The site on this LytTR family transcriptional regulator DNA-binding domain-containing protein, from Paenibacillus, poses a mixed chemical problem. Its strands expose greasy side chains, while the neighboring loops carry arginine, lysine and aspartate. A minibinder has to cover the former without leaving charged groups or backbone amides stranded, away from both water and a partner. None of these binders has been made or assayed, so every structure and every effect on binding is a prediction.

Target sequence: MDIIGIKLDNRPGLLTDIAEISEFSLYEVNWIDPFRRTAHSAKVPAYHTKDHSFVTLDRLIDLERAYSKFGFKRYDQSTLINEQRVQDKVAAKNGTRIYFVDGSYVIVRSKLNM

Starting binder: SKKKIEELKDKLKEILEDFLENDAGYDELEDEKAEKKGKLSPSALALRKERKQAFKEYNELVEELRKAMKQ

Folding the sequences together gives this model.
Amino acid sequence: MDIIGIKLDNRPGLLTDIAEISEFSLYEVNWIDPFRRTAHSAKVPAYHTKDHSFVTLDRLIDLERAYSKFGFKRYDQSTLINEQRVQDKVAAKNGTRIYFVDGSYVIVRSKLNM
Amino acid sequence: SKKKIEELKDKLKEILEDFLENDAGYDELEDEKAEKKGKLSPSALALRKERKQAFKEYNELVEELRKAMKQ
């Protein structure tokens, strides 16, 4: 399933500098969480792949519903995990570290029993 | 055409940038929590309606771009 979004620059927090409208595959997305460009900006969902992140104009709750069929589940207040791409889950000090098949990881605030 | 594709990309970028700059401070997670607890004010409902319209406009242009890219 292909999604059109704005590809984030490798430089932090600068949508306006080199932001590019891009097409990406939902099947390559490891997790989705809120992105805020500055402390005062609205939050929008960011889709994280191994090498890139993309933003769209959606609500996280709507994406949770739409993508549940593709293996996405909410692991904490703000994080959707693509369970199709999870390789391992390991306890961490402040939650759970989720490892993906491509070697990337994210830390969620939920306990390992999820 | 390439010209139409670039125009649509520019419009989509502008809509997102405008949304992020002009809707500062809105937090969909806090809005979601307040809704579940029945705490949404009239001003919060109005803001939600504006956001819904912006999302609709954005996604309609996404479909136009998708069609243009297939040509």

The binder has three helices, with a loop between the first two that reaches target H40 and K43. Each variant makes one swap in the parent sequence, meaning the best design up to that point.

## Variant 1: G25S

G25S leaves predicted binding unchanged. The binder's loop glycine makes a backbone hydrogen bond with target H40, whereas serine holds no lasting contact. That bond seems dispensable on its own. The parent sequence keeps glycine.

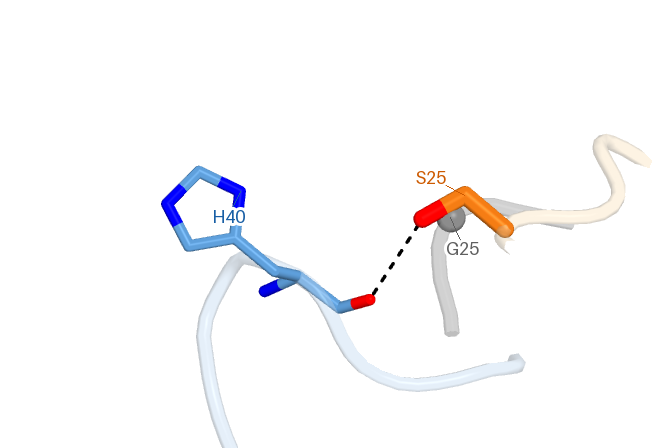
G25S near target H40, with the old side chain in gray, the new one in orange and target residues in blue. Throughout, dashed lines are the polar contacts of just the one model drawn; the description keeps to bonds found in a majority of the models.

## Variant 2: F19P

F19P is disfavored by the calculation. In helix 1, phenylalanine rests against target A42, V44 and L57, and proline engages none of them. Contacts also vanish at binder L20, G25 and R66. Proline lacks the amide hydrogen a helix needs, so backbone distortion may compound the loss of nonpolar cover. The swap is dropped.

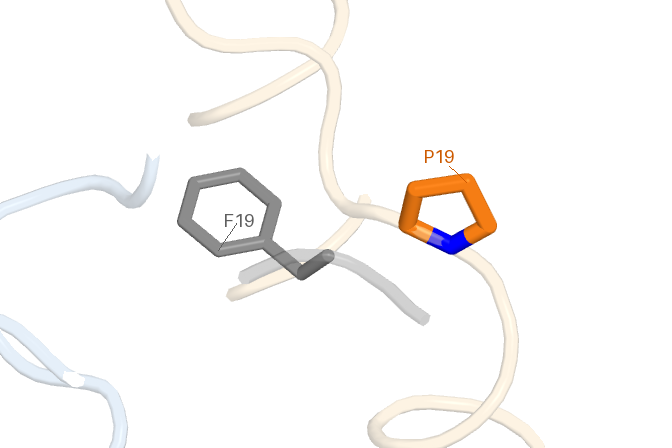
F19P, with the old binder overlaid on the new pose and no target residue near enough to draw.

## Variant 3: K13Q

With K13Q, predicted binding is unchanged. The helix 1 lysine only grazes target I6, A19 and I21. Glutamine settles against I21 and hydrogen bonds to the A19 backbone, perhaps only replacing a bond that water already supplies. Lysine stays.

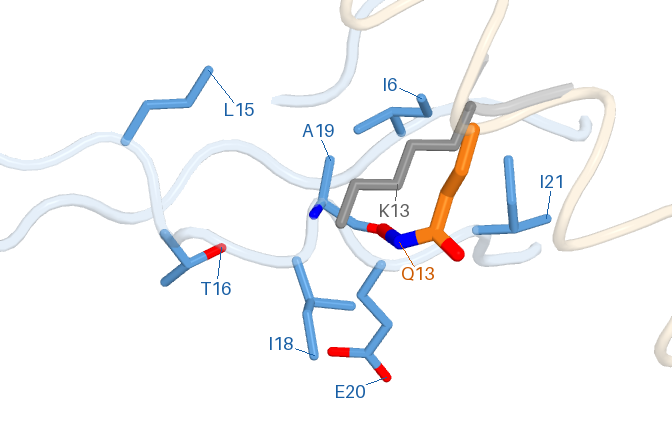
K13Q among target I6, A19, I21 and their neighbors.

## Variant 4: E28I

The calculation is indifferent to E28I. This helix 2 glutamate lies against target R59 and hydrogen bonds to the L60 backbone. Isoleucine instead meets target P34, V44 and P45 and pairs its backbone with K43. Binder Y26 also gains a backbone bond to K43, while G25 loses its bond to H40. One set of contacts apparently substitutes for another, and the swap is not kept.

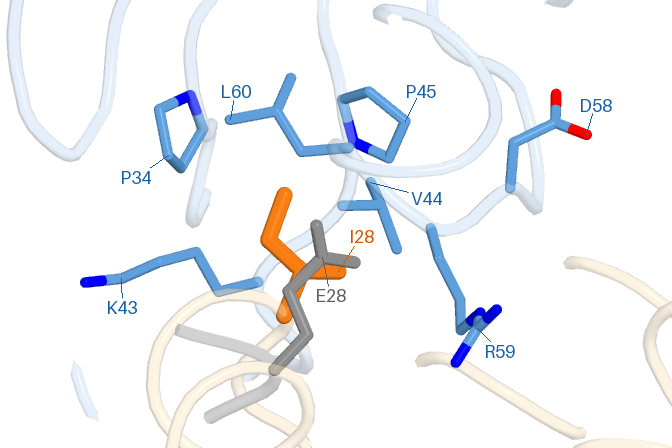
E28I with target P34, K43, V44, P45, R59 and L60.

## Variant 5: F19L

Predicted binding holds steady with F19L. Leucine preserves phenylalanine's contacts with target A42 and L57, though not V44, and binder L20 picks up target I18 and S41. Taken with the proline result, this suggests that position 19 needs a helix-compatible nonpolar residue, not necessarily a ring. Phenylalanine remains.

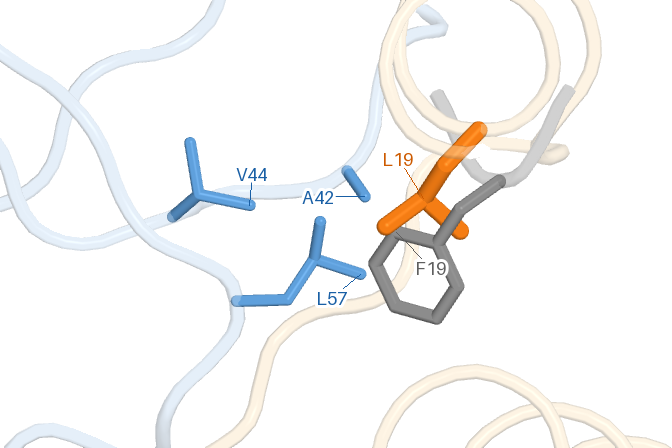
F19L beside target A42, V44 and L57.

## Variant 6: R66H

R66H makes no real difference to predicted binding. The helix 3 arginine leans on target I4 and hydrogen bonds to the D2 backbone. Histidine keeps only the I4 contact, implying that this bond contributes little. The parent sequence retains arginine.

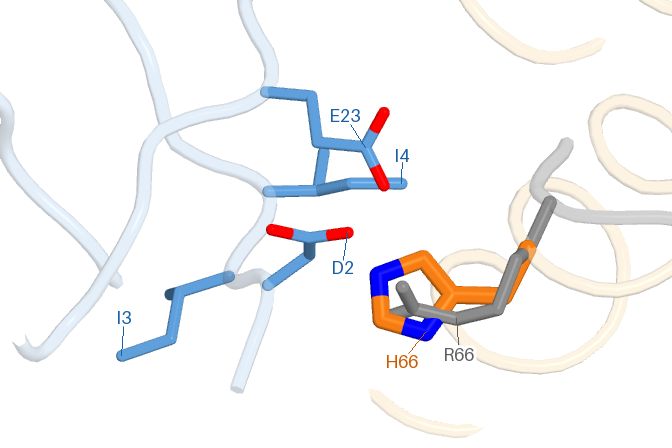
R66H near target D2, I3, I4 and E23.

## Variant 7: K13H

K13H is neither favored nor disfavored by the calculation. Like lysine, histidine merely brushes the surface around target I6, A19 and I21. Binder E17 gains a salt bridge to target R37 and binder G25 loses its backbone bond, with no net benefit. Position 13 looks permissive, and the swap is set aside.

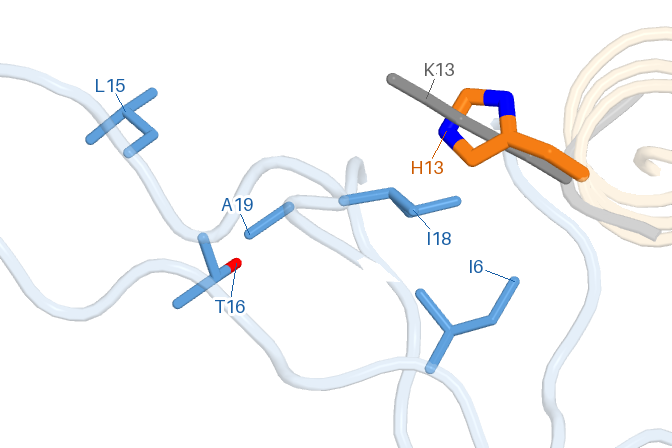
K13H facing target I6, L15, T16, I18 and A19.

## Variant 8: E17M

For E17M, predicted binding is unchanged. The helix 1 glutamate hardly reaches target L15, while methionine lies against both L15 and I6. Binder L16 and L20 find new partners, but binder F19 and L20 lose target V44, which may cancel the gain. Glutamate is retained.

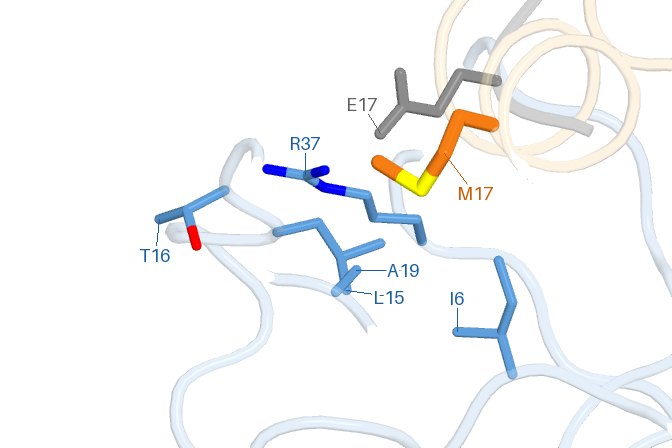
E17M with target I6, L15, T16, A19 and R37.

## Variant 9: D23N

D23N greatly improves predicted binding. Both aspartate and asparagine only skim target A42 from the binder's loop, so direct contact does not explain the result. The gains lie elsewhere: binder Y26 pairs its backbone with target K43, binder E28 bonds to the target I61 backbone, and binder N59 bonds to target D58, which binder F55 leaves.

Removing a charge from this acidic stretch may let the loop settle better, or make it cheaper to shield from water. The Y26 bond is unlikely to be the whole reason, since it also appears with E28I. This variant becomes the parent sequence.

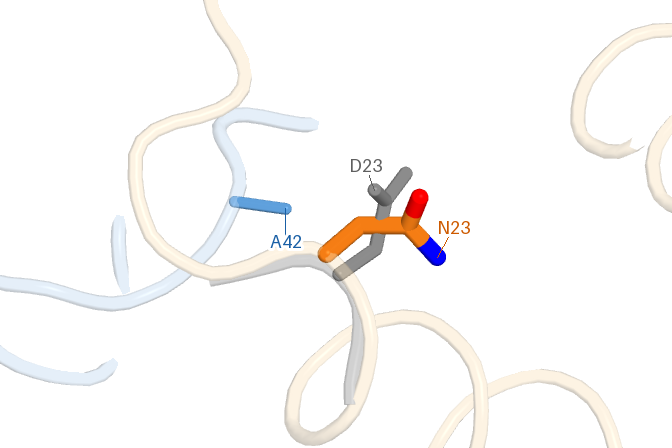
D23N beside target A42.

## Variant 10: L29Y

L29Y leaves predicted binding where it is. In the current parent sequence, this helix 2 leucine touches target Q77, and so does tyrosine. Binder F55 regains target D58, but the larger ring finds no additional partner of its own. Leucine stays.

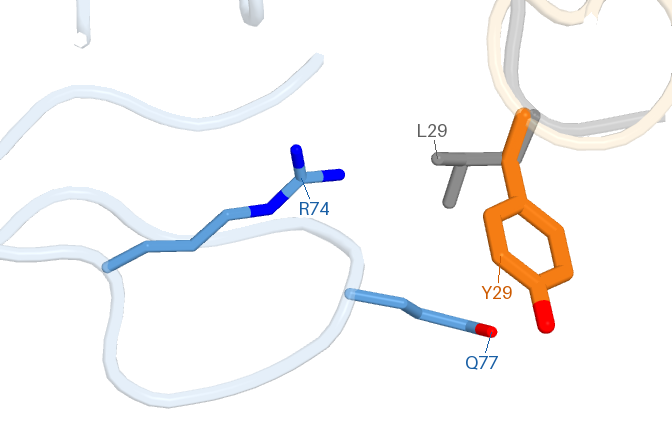
L29Y near target R74 and Q77.

## Variant 11: K33T

Predicted binding is unaffected by K33T. The helix 2 lysine has only a glancing contact with target Q77, and the shorter threonine makes no persistent contact. There is apparently little to lose here, and the swap is not adopted.

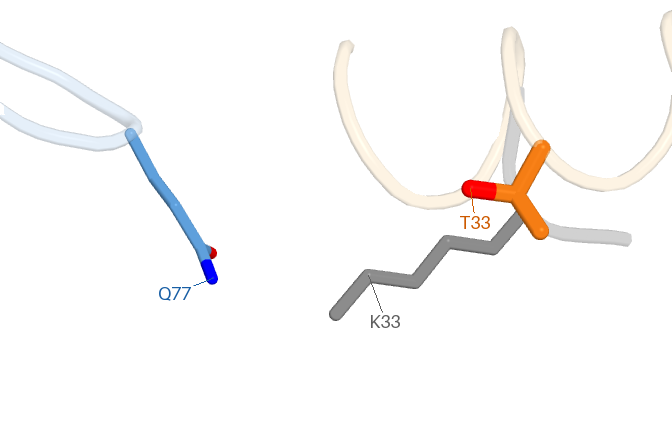
K33T near target Q77.

## Variant 12: K52F

K52F is favored by the calculation. The helix 3 lysine has no regular partner on the target, whereas phenylalanine lies against target R59. An aromatic ring suits arginine, whose flat, positive head and aliphatic stem can both rest on it. Removing a positive charge near R59 may help too. F52 joins N23 in the parent sequence.

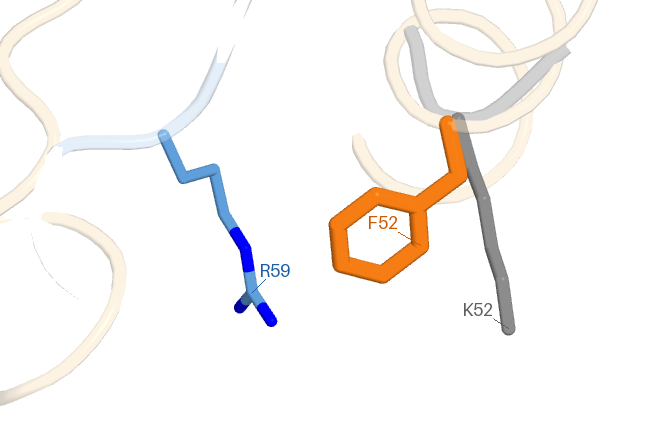
K52F next to target R59.

## Variant 13: Y58W

With Y58W, predicted binding is improved. The helix 3 tyrosine covers target T56 and L57, and tryptophan keeps both while extending to I6. Binder F55 recovers target D58, although binder N59 loses a bond to the L57 backbone. The broader ring plausibly buries more of the nonpolar strand surface. W58 is carried into the parent sequence.

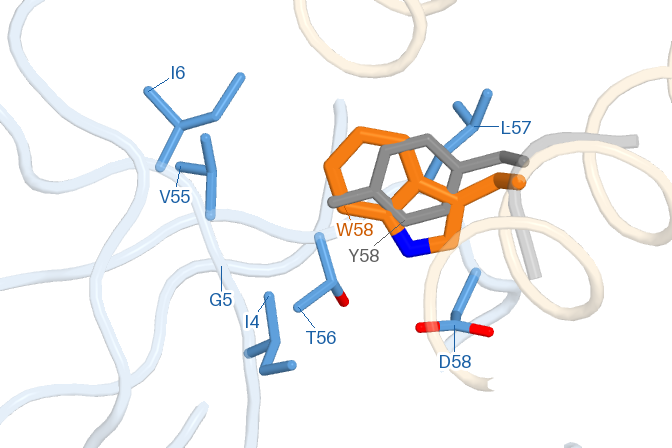
Y58W against target I6, T56, L57 and nearby residues.

## Variant 14: Y26V

Y26V reduces predicted binding. The loop tyrosine sits against target A42 and makes a backbone hydrogen bond with K43, and valine does neither. Binder D27 also loses its close fit with K43, and binder E28 its hold on target L60, though binder L20 gains target R37. Valine has the same backbone bonding groups, so the side chain probably matters by positioning the loop. Tyrosine is kept.

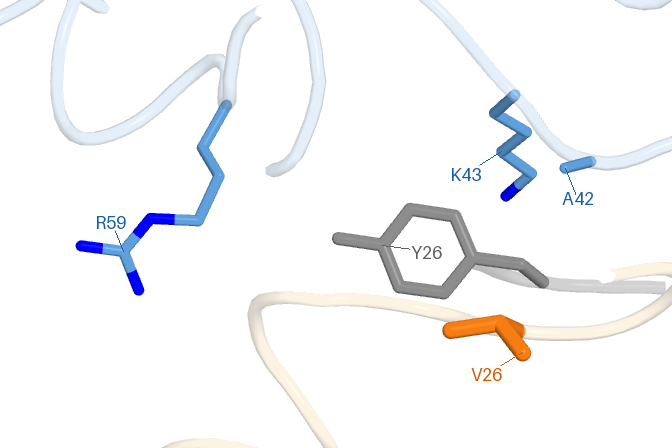
Y26V with target A42, K43 and R59.

## Variant 15: I15T

I15T has no appreciable effect on predicted binding. Isoleucine and threonine alike make only marginal contact with target L57 from helix 1, and binder L20 slips off target A42. This position seems peripheral enough to accept a hydroxyl group. The parent sequence stands.

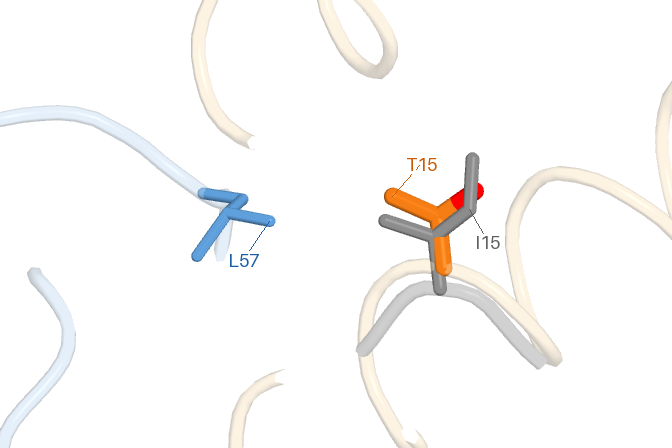
I15T near target L57.

## Variant 16: E17Q

Predicted binding is unchanged by E17Q. In the current parent sequence, glutamate forms a salt bridge with target R37, while neutral glutamine has no stable partner. An exposed ion pair often gains little over separately hydrated charges, which would fit the tolerance of both glutamine and methionine. Glutamate remains.

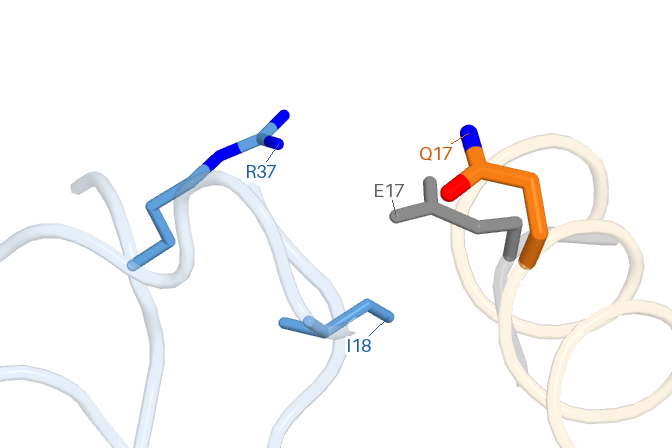
E17Q near target I18 and R37.

## Variant 17: L29V

The calculation shows no preference for or against L29V. Valine touches target Q77 just as leucine does. Since tyrosine is also tolerated, size seems to matter little at this polar edge. The swap is not carried forward.

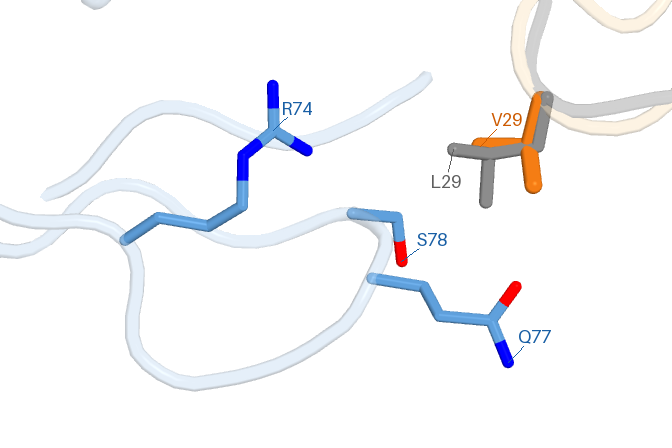
L29V with target R74, Q77 and S78.

## Variant 18: W58T

W58T sharply reduces predicted binding. Tryptophan spans target I6, T56 and L57, but threonine reaches only L57. Binder F19, L20 and G25 lose contacts as well, and new backbone bonds from binder L20 and E28 do not compensate. The order of tryptophan, tyrosine and threonine suggests that broad coverage is what counts here. Tryptophan stays.

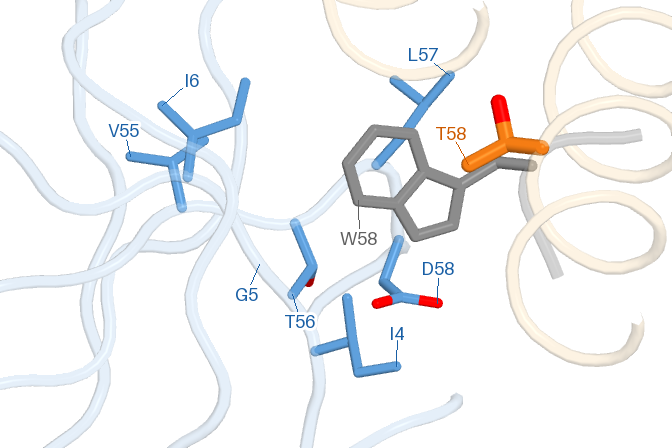
W58T against target I6, T56, L57 and nearby residues.

## What this target wants

The best design combines D23N, K52F and Y58W. Its predicted binding is greatly improved over the start, and its interface is modelled with confidence.

Final binder: SKKKIEELKDKLKEILEDFLENNAGYDELEDEKAEKKGKLSPSALALRKERFQAFKEWNELVEELRKAMKQ

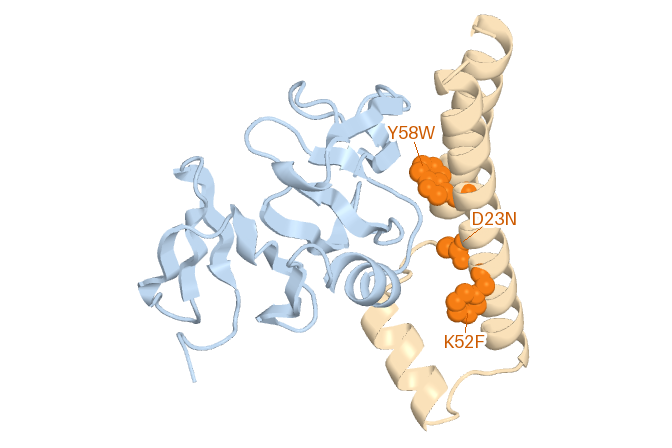
The final complex, with the target in pale blue, the binder in pale orange and the side chains that differ from the start as orange spheres.

The predictions favor broad nonpolar cover around target I6 and L57. Binder position 58 does best with tryptophan, the largest ring tried, and position 19 accepts phenylalanine or leucine. Binder L12, L16, F55, V62 and L65 extend this surface in the model, although no swap tests them. Beside target R59, phenylalanine is favored over lysine at binder position 52.

In the binder's loop, the calculation strongly prefers neutral asparagine to aspartate at position 23, and tyrosine to valine at position 26, where the chain runs along target A42 and K43.

Binder positions 13, 15, 17, 25, 28, 29, 33 and 66 tolerate the swaps tried, so an individual hydrogen bond or salt bridge there is a poor guide to predicted binding. The changes to avoid, by these predictions, are proline at position 19 and a small, branched side chain in place of the ring at position 26 or 58.